Side-chain replacements in a minibinder against a PaaI family thioesterase

The target was a PaaI family thioesterase with this sequence: MDYEKFKDYFNRKSNFSRSNGITVVKIDRGYAEVETTIEESSLNNMGSLHGGVFYTLADTAAGAASMSYGITSVTLDASVTYIKPGICGKIKAIAKEVSRGRKIGVYDVSIRDENEQLLAKCRFTMYIVGKKIEI

The starting minibinder had this sequence: GNELIMRKHLKVEEGLTVDLTAEKNPEGGLDIFLITRVGNMVLANALGFPDAGIFKSKEEIIQFAKDFAKAAKDILLRKEAEAKAAKHHH

This is the structural model for those sequences.
């Protein structure tokens, strides 16, 4: 897999993520890094990042990591633990493969700020559809 | 909008059913909605595929739904076991 070409393809095809300022910045086998910058429009009434943005960032990272094999996958289930509020600046989600079978892949996603503080931790269970992604 | 392709209630195995709805969206993709039931437990999934051609027939969609439901059953059973363990430890 040419991961730079796949990264460019994934970023182009993820209209929802692109519309929300989310960019995949690295893909390797079973691994992805995804970034966004906290904007005032993404803050809740208490001045911290909406939990939905954390989820979307993590889901994008898990999706890119699981599809790094060139095979379509979809999110079957996910859990998210919000540890610290996101206030400002760039945040990065890193997805790492915990396991991958023929039908199921499990990915851990950690979201950290520029100071490496853990903001959220997630586990995604991805269903591997078994259809080749055409690039 | 969406064009209905199929709606099925599938008995996958004893104690496992899935309600499948597949629709073609205006952008040419396929939206698949699955409600998996195991006893009193339910898992609902809304899945989007950018190319409706990912499945070549209604039969492939049905087989996907059945295979997905088996994976969903395993998730639901694990969550049930975790919930029972949490009651004993918290």
């Amino acid at each position: 897999m040419d991961y730079e070409k796949f990264k460019d393809y994934f970023n182009r095809k993820s209209n929802f993520s692109r519309s929300n300022g989310i960019t995949v910045v690295k893909i390797d086998r079973g691994y992805a890094e995804v970034e966004t910058t906290i904007e005032e429009s993404s803050l809740n009434n208490m001045g911290s990042l909406h939990g939905g943005v954390f989820y979307t960032l993590a889901d994008t990272a898990a999706g890119a990591a699981s599809m790094s094999y060139g095979i379509t996958s979809v999110t079957l289930d996910a859990s998210v633990t919000y540890i610290k509020p996101g206030i400002c600046g760039k945040i990065k989600a890193i997805a790492k493969e915990v396991s991958r079978g023929r039908k199921i892949g499990v990915y851990d996603v950690s979201i950290r700020d520029e100071n490496e503080q853990l903001l959220a931790k997630c586990r995604f269970t991805m269903y591997i559809v078994g259809k080749k992604i055409e690039i | 909008g969406n064009e209905l392709i199929m709606r099925k209630h599938l008995k996958v195995e004893e104690g496992l059913t899935v309600d499948l709805t597949a629709e073609k969206n205006p952008e040419g993709g396929l939206d698949i909605f699955l409600i998996t039931r195991v006893g009193n437990m339910v898992l609902a999934n809304a899945l989007g595929f950018p190319d409706a051609g990912i499945f070549k027939s209604k039969e492939e969609i049905i087989q996907f739904a059945k295979d997905f439901a088996k994976a969903a059953k395993d998730i639901l059973l694990r969550k049930e076991a975790e919930a029972k363990a949490a009651k004993h430890h918290h």

All structures and outcomes described here were computed by a model, not measured in an experiment.

The first candidate carried N45L, in the binder's fourth strand, where N45 made a hydrogen bond to the backbone of target L76. The replacement was predicted to be strongly deleterious, and the starting design remained the running best. The model could no longer place the binder with confidence. Leucine is close to asparagine in size, but its side chain cannot form hydrogen bonds, so it may have left polar backbone groups of the target without a partner.

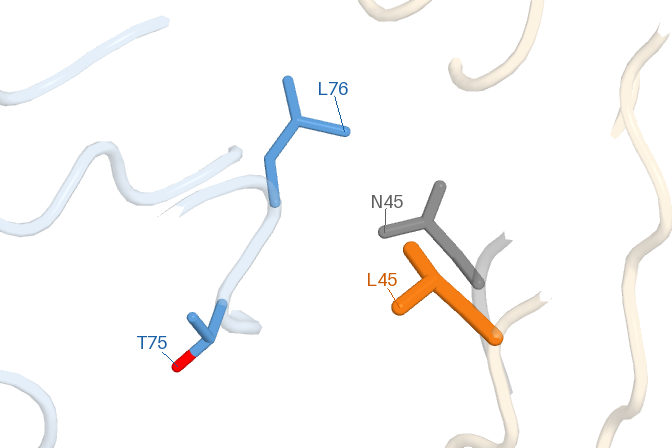
N45L is shown beside target T75 and L76, with the old side chain in gray, the new one in orange and the target's residues in blue. Only one of the repeated predictions is pictured each time, with dashes for its possible hydrogen bonds; the description keeps to bonds found in a majority of the models.

D67N removed a negative charge from the binder's helix, at a position that only grazed target K103 and Y127. It was predicted to be neutral and was not kept. The asparagine still brushed Y127 but no longer reached K103. Although aspartate and lysine attract each other, this pair was probably too loosely associated to matter.

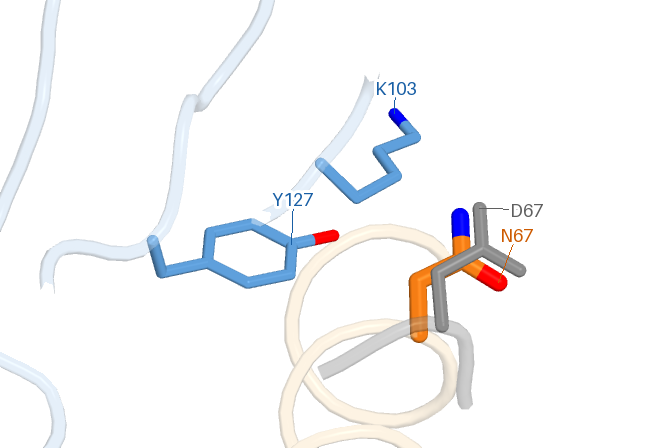
D67N is shown with target K103 and Y127.

Back in the fourth strand, L47R put arginine in place of a leucine that rested against target V74. By the model, this candidate was far less likely to bind than the running best. No reliable arrangement of the two chains emerged. Valine offers a charged group nothing to pair with, so the likely cost was the loss of a snug hydrophobic contact and the burial of an unpaired charge.

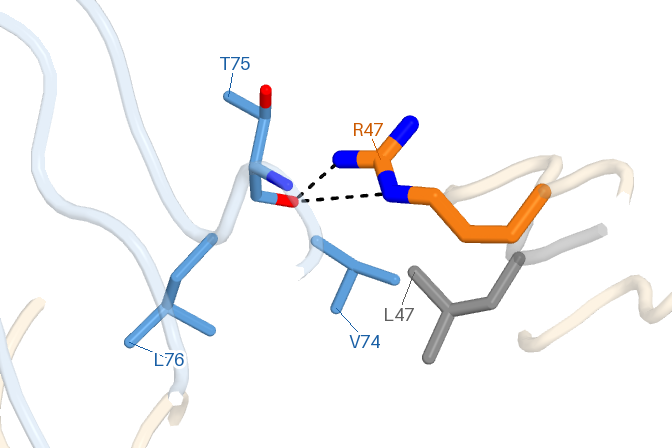
L47R is shown with target V74, T75 and L76.

N45R returned to the binder asparagine that bonded to the backbone of target L76. The candidate was about as likely to bind as the running best, by the model, and was set aside. The arginine made a hydrogen bond to the backbone of target T75 instead, while binder F49 lost its contact with target V129. Together with N45L, this suggested that hydrogen bonding mattered more than size at position 45.

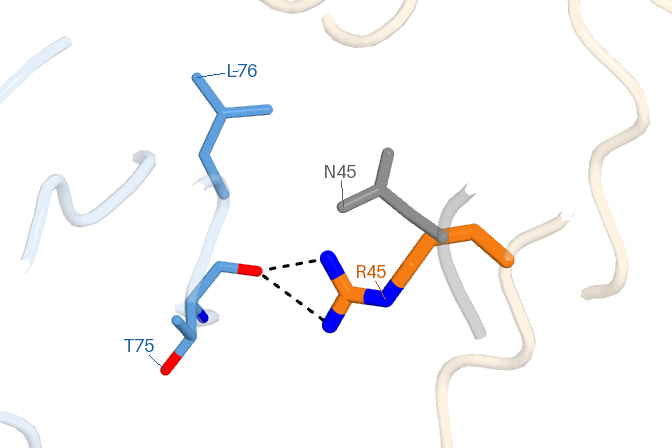
N45R is shown with target T75 and L76.

A72E replaced a small helix residue of the binder that lay just within reach of target L76. The result was a much poorer predicted binder, for which the model found no dependable binding position. The alanine's faint contact may have concealed a tight space, where glutamate would bring both extra bulk and a charge next to a hydrophobic side chain.

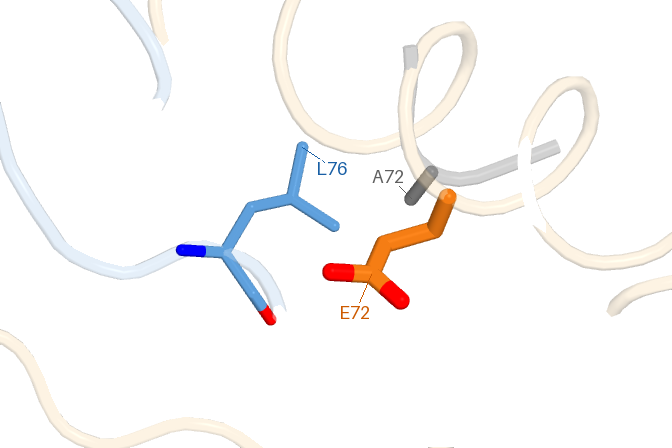
A72E is shown near target L76, with the variant laid onto the earlier design's pose.

In a binder loop, I54P replaced an isoleucine that lay against target T72 and K131. This was predicted to be deleterious. Proline kept only the contact with K131, and the losses spread: binder F49 came away from target T72 and V129, and binder F55 from target K131. Proline restricts the backbone, so it plausibly reshaped the loop and shifted its neighbors.

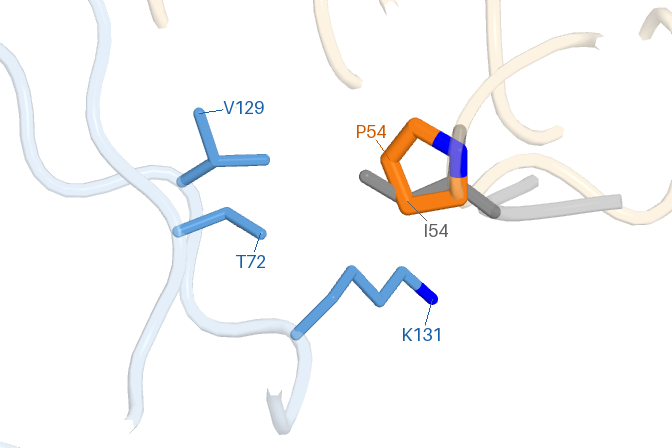
I54P is shown with target T72, V129 and K131.

F49Y added a hydroxyl group to a ring in the binder's fourth strand that nestled among target T72, V74 and V129. The model judged the candidate far less likely to bind, and its placement on the target became uncertain. A hydroxyl needs both room and a hydrogen-bond partner, and this largely nonpolar patch may have offered neither. Even a conservative replacement can be costly in a closely fitted site.

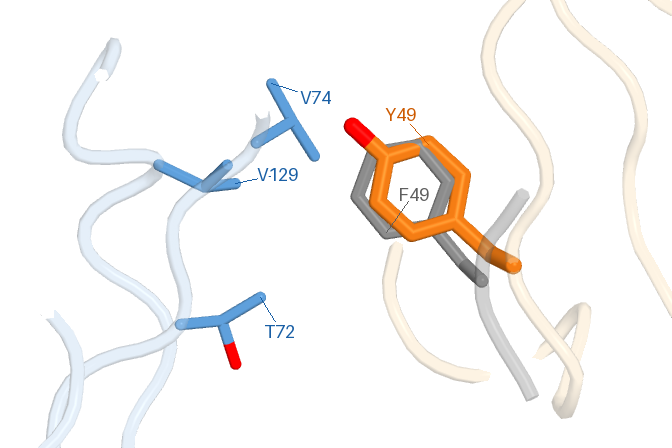
F49Y is shown with target T72, V74 and V129.

I54W put the largest side chain at the binder loop position that touched target T72 and K131. It gave a poorer predicted binder than the running best, with no trustworthy complex to inspect. Tryptophan may have been too bulky there. Since proline had also fared badly, the position seemed to suit a medium-sized hydrophobic residue with ordinary backbone freedom.

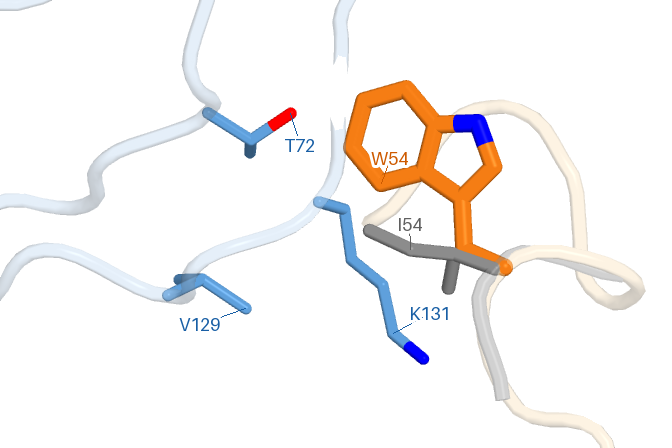
I54W is shown with target T72, V129 and K131.

R78S shortened an arginine in the binder's helix that made only glancing contact with target T125. The predicted effect was neutral, and the running best stayed as it was. Serine had no lasting contact with the target, which suggested that the arginine's length and charge had contributed little.

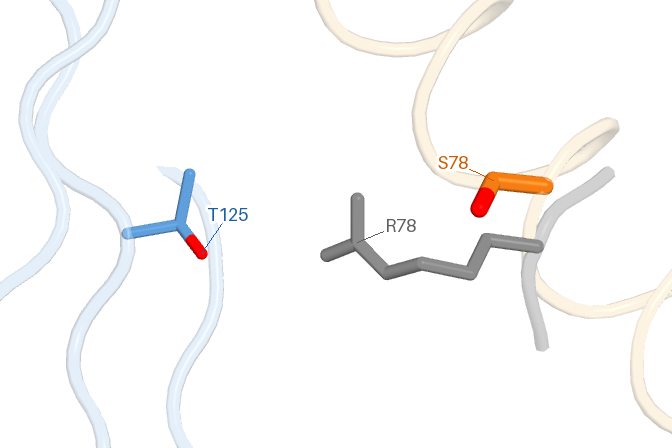
R78S is shown with target T125.

With F49N, the binder ring that sat against target T72, V74 and V129 gave way to a small polar amide. The replacement was predicted to be deleterious, and the model did not settle on a convincing complex. Asparagine probably could not cover the two valines as the ring had. Both replacements tried here added polarity, one in a larger side chain and one in a smaller, which pointed to a preference for a nonpolar residue.

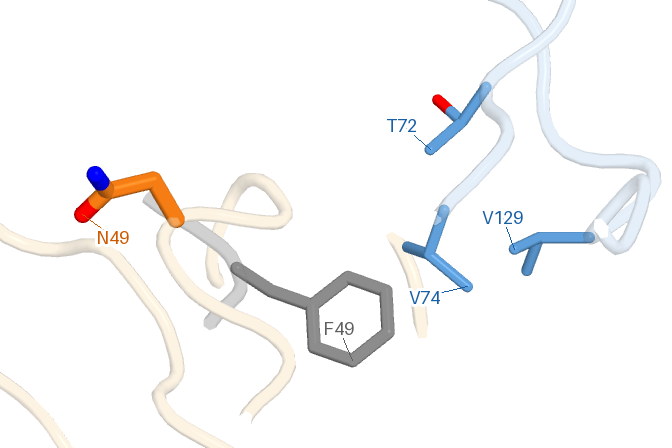
F49N is shown with target T72, V74 and V129.

F64I changed a phenylalanine in the binder's helix that leaned on target Y127 and V129. This candidate was less likely to bind, by the model, and its position was too uncertain for contacts to be read. Isoleucine is also hydrophobic, but it lacks the reach and flat face of a ring. Shape therefore seemed to count along with hydrophobicity.

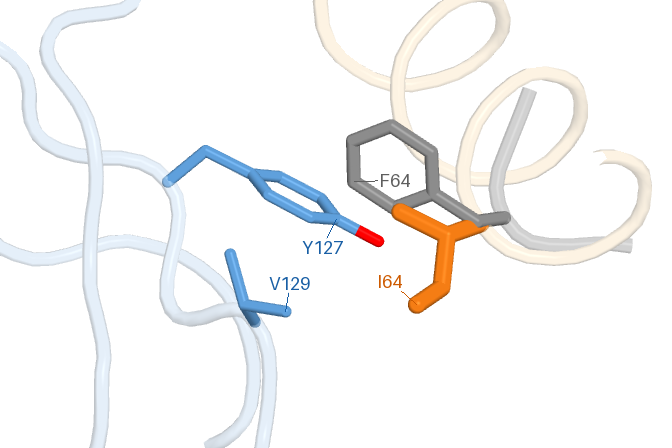
F64I is shown with target Y127 and V129.

R78L placed a hydrophobic residue where the binder's arginine skimmed target T125. It left the predicted binding essentially unchanged and was not carried forward. Leucine found no steady partner, and contacts disappeared between binder F49 and target V129 and between binder I75 and target D77. With serine and leucine both tolerated, position 78 appeared peripheral, and those lost contacts seemed dispensable.

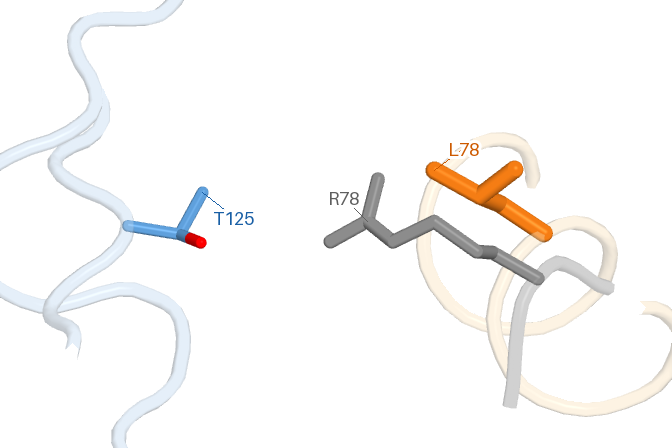
R78L is shown with target T125.

A83S lay toward the end of the binder's helix, where the alanine had no consistent contact with the target. The replacement was predicted to be beneficial, and this candidate became the running best, so later candidates all carried S83. Serine made no consistent contact either, and the interface did not explain the gain.

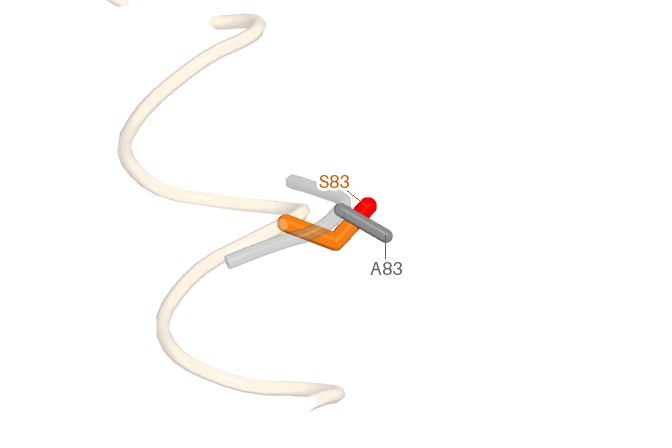
A83S is shown with no target residue close enough to be drawn.

K79A trimmed a lysine in the binder's helix that formed a salt bridge with target D77. Compared with the new running best, it was a far poorer predicted binder. Alanine made no stable contact with the target, so the lost charge pair was the likely cause. Unlike the loosely placed charges at binder positions 67 and 78, this one had a definite partner.

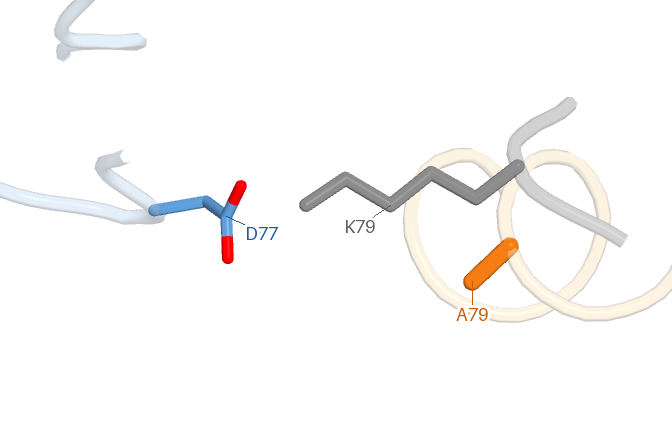
K79A is shown with target D77.

F68W enlarged a ring on the binder's helix that pressed against target L76 and Y127. The predicted effect was strongly deleterious. Tryptophan kept both partners and also reached target V74, so the contacts alone did not account for the result. The larger ring may have crowded an already well-filled space; touching more of the target need not mean fitting it better.

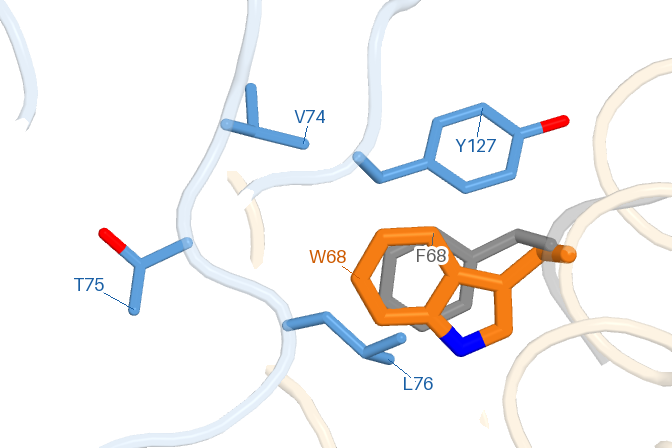
F68W is shown with target V74, T75, L76 and Y127.

L43K introduced a positive charge into the binder's fourth strand, where leucine had only light contact with target L76 and D77. By the model, the candidate was far more likely to bind, and it became the running best, carrying L43K+A83S. The lysine lay against both target residues, made a hydrogen bond to the backbone of L76 and formed a salt bridge with D77. The gain probably came from lysine's two-part chemistry: its hydrocarbon stem could pack, while its charged tip could engage polar groups that leucine could not.

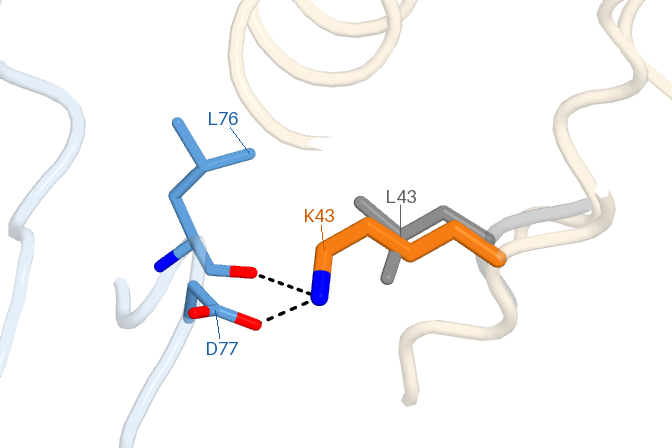
L43K is shown with target L76 and D77.

G48S added a small side chain in the fourth strand, between binder L47 and F49, where glycine had no regular contact with the target. It was predicted to be neutral and was not retained. Serine also stayed clear of the target, while binder F68 lost a contact with target V74 that it had in the running best. Side chains alternate sides along a strand, so this one probably pointed away from the patch its neighbors covered.

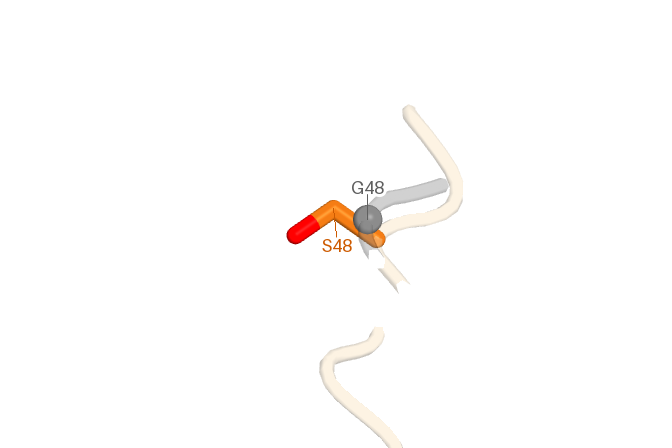
G48S is shown with no target residue near enough to be drawn.

E14P replaced a glutamate in a binder loop that did not steadily touch the target. The candidate was neither a better nor a poorer predicted binder, and the running best stood. Proline likewise made no steady contact. In contrast to position 54, this loop position could presumably be stiffened without disturbing the interface.

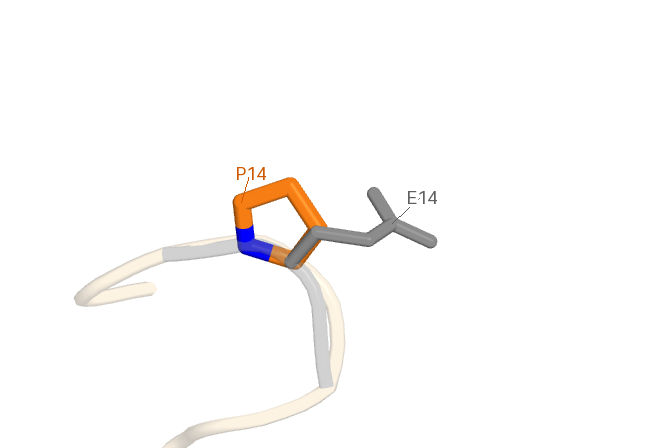
E14P is shown with no target residue in drawing range.

The best design overall was L43K+A83S, a far better predicted binder than the starting design, and its interface was modelled with confidence. Its sequence was: GNELIMRKHLKVEEGLTVDLTAEKNPEGGLDIFLITRVGNMVKANALGFPDAGIFKSKEEIIQFAKDFAKAAKDILLRKEAESKAAKHHH

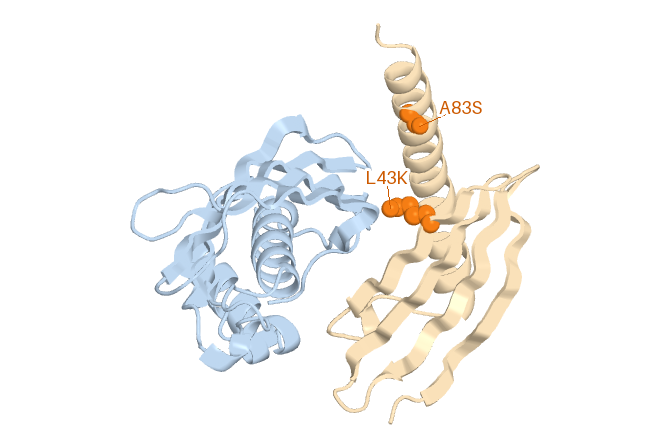
The whole final complex is shown with the target in pale blue, the binder in pale orange and the side chains changed by L43K+A83S as orange spheres.

Taken together, the predictions favored a binder with closely fitted nonpolar side chains and well-paired polar ones. Around target L76 and D77, they favored lysines at binder positions 43 and 79, each forming a salt bridge with the aspartate, and a residue able to hydrogen bond at position 45, where asparagine and arginine served about equally. Over target T72, V74, L76, Y127 and V129, they favored the binder's L47, F49, I54, F64 and F68 above every alternative tried. Binder F55, A71 and I75 also packed against the target, and E60 paired with target K131, but these positions were not tested. Serine was favored at binder position 83 for no evident reason, while positions 14, 48, 67 and 78 tolerated the replacements made.

The predictions disfavored charge at binder positions 47 and 72, added polarity at 49, leucine at 45, proline or tryptophan at 54, loss of the ring at 64, a larger ring at 68 and removal of the lysine at 79. The largest predicted gain came from leaving the fitted hydrophobic residues alone and giving a lightly engaged position the chemistry to pair with target D77 and the neighboring backbone.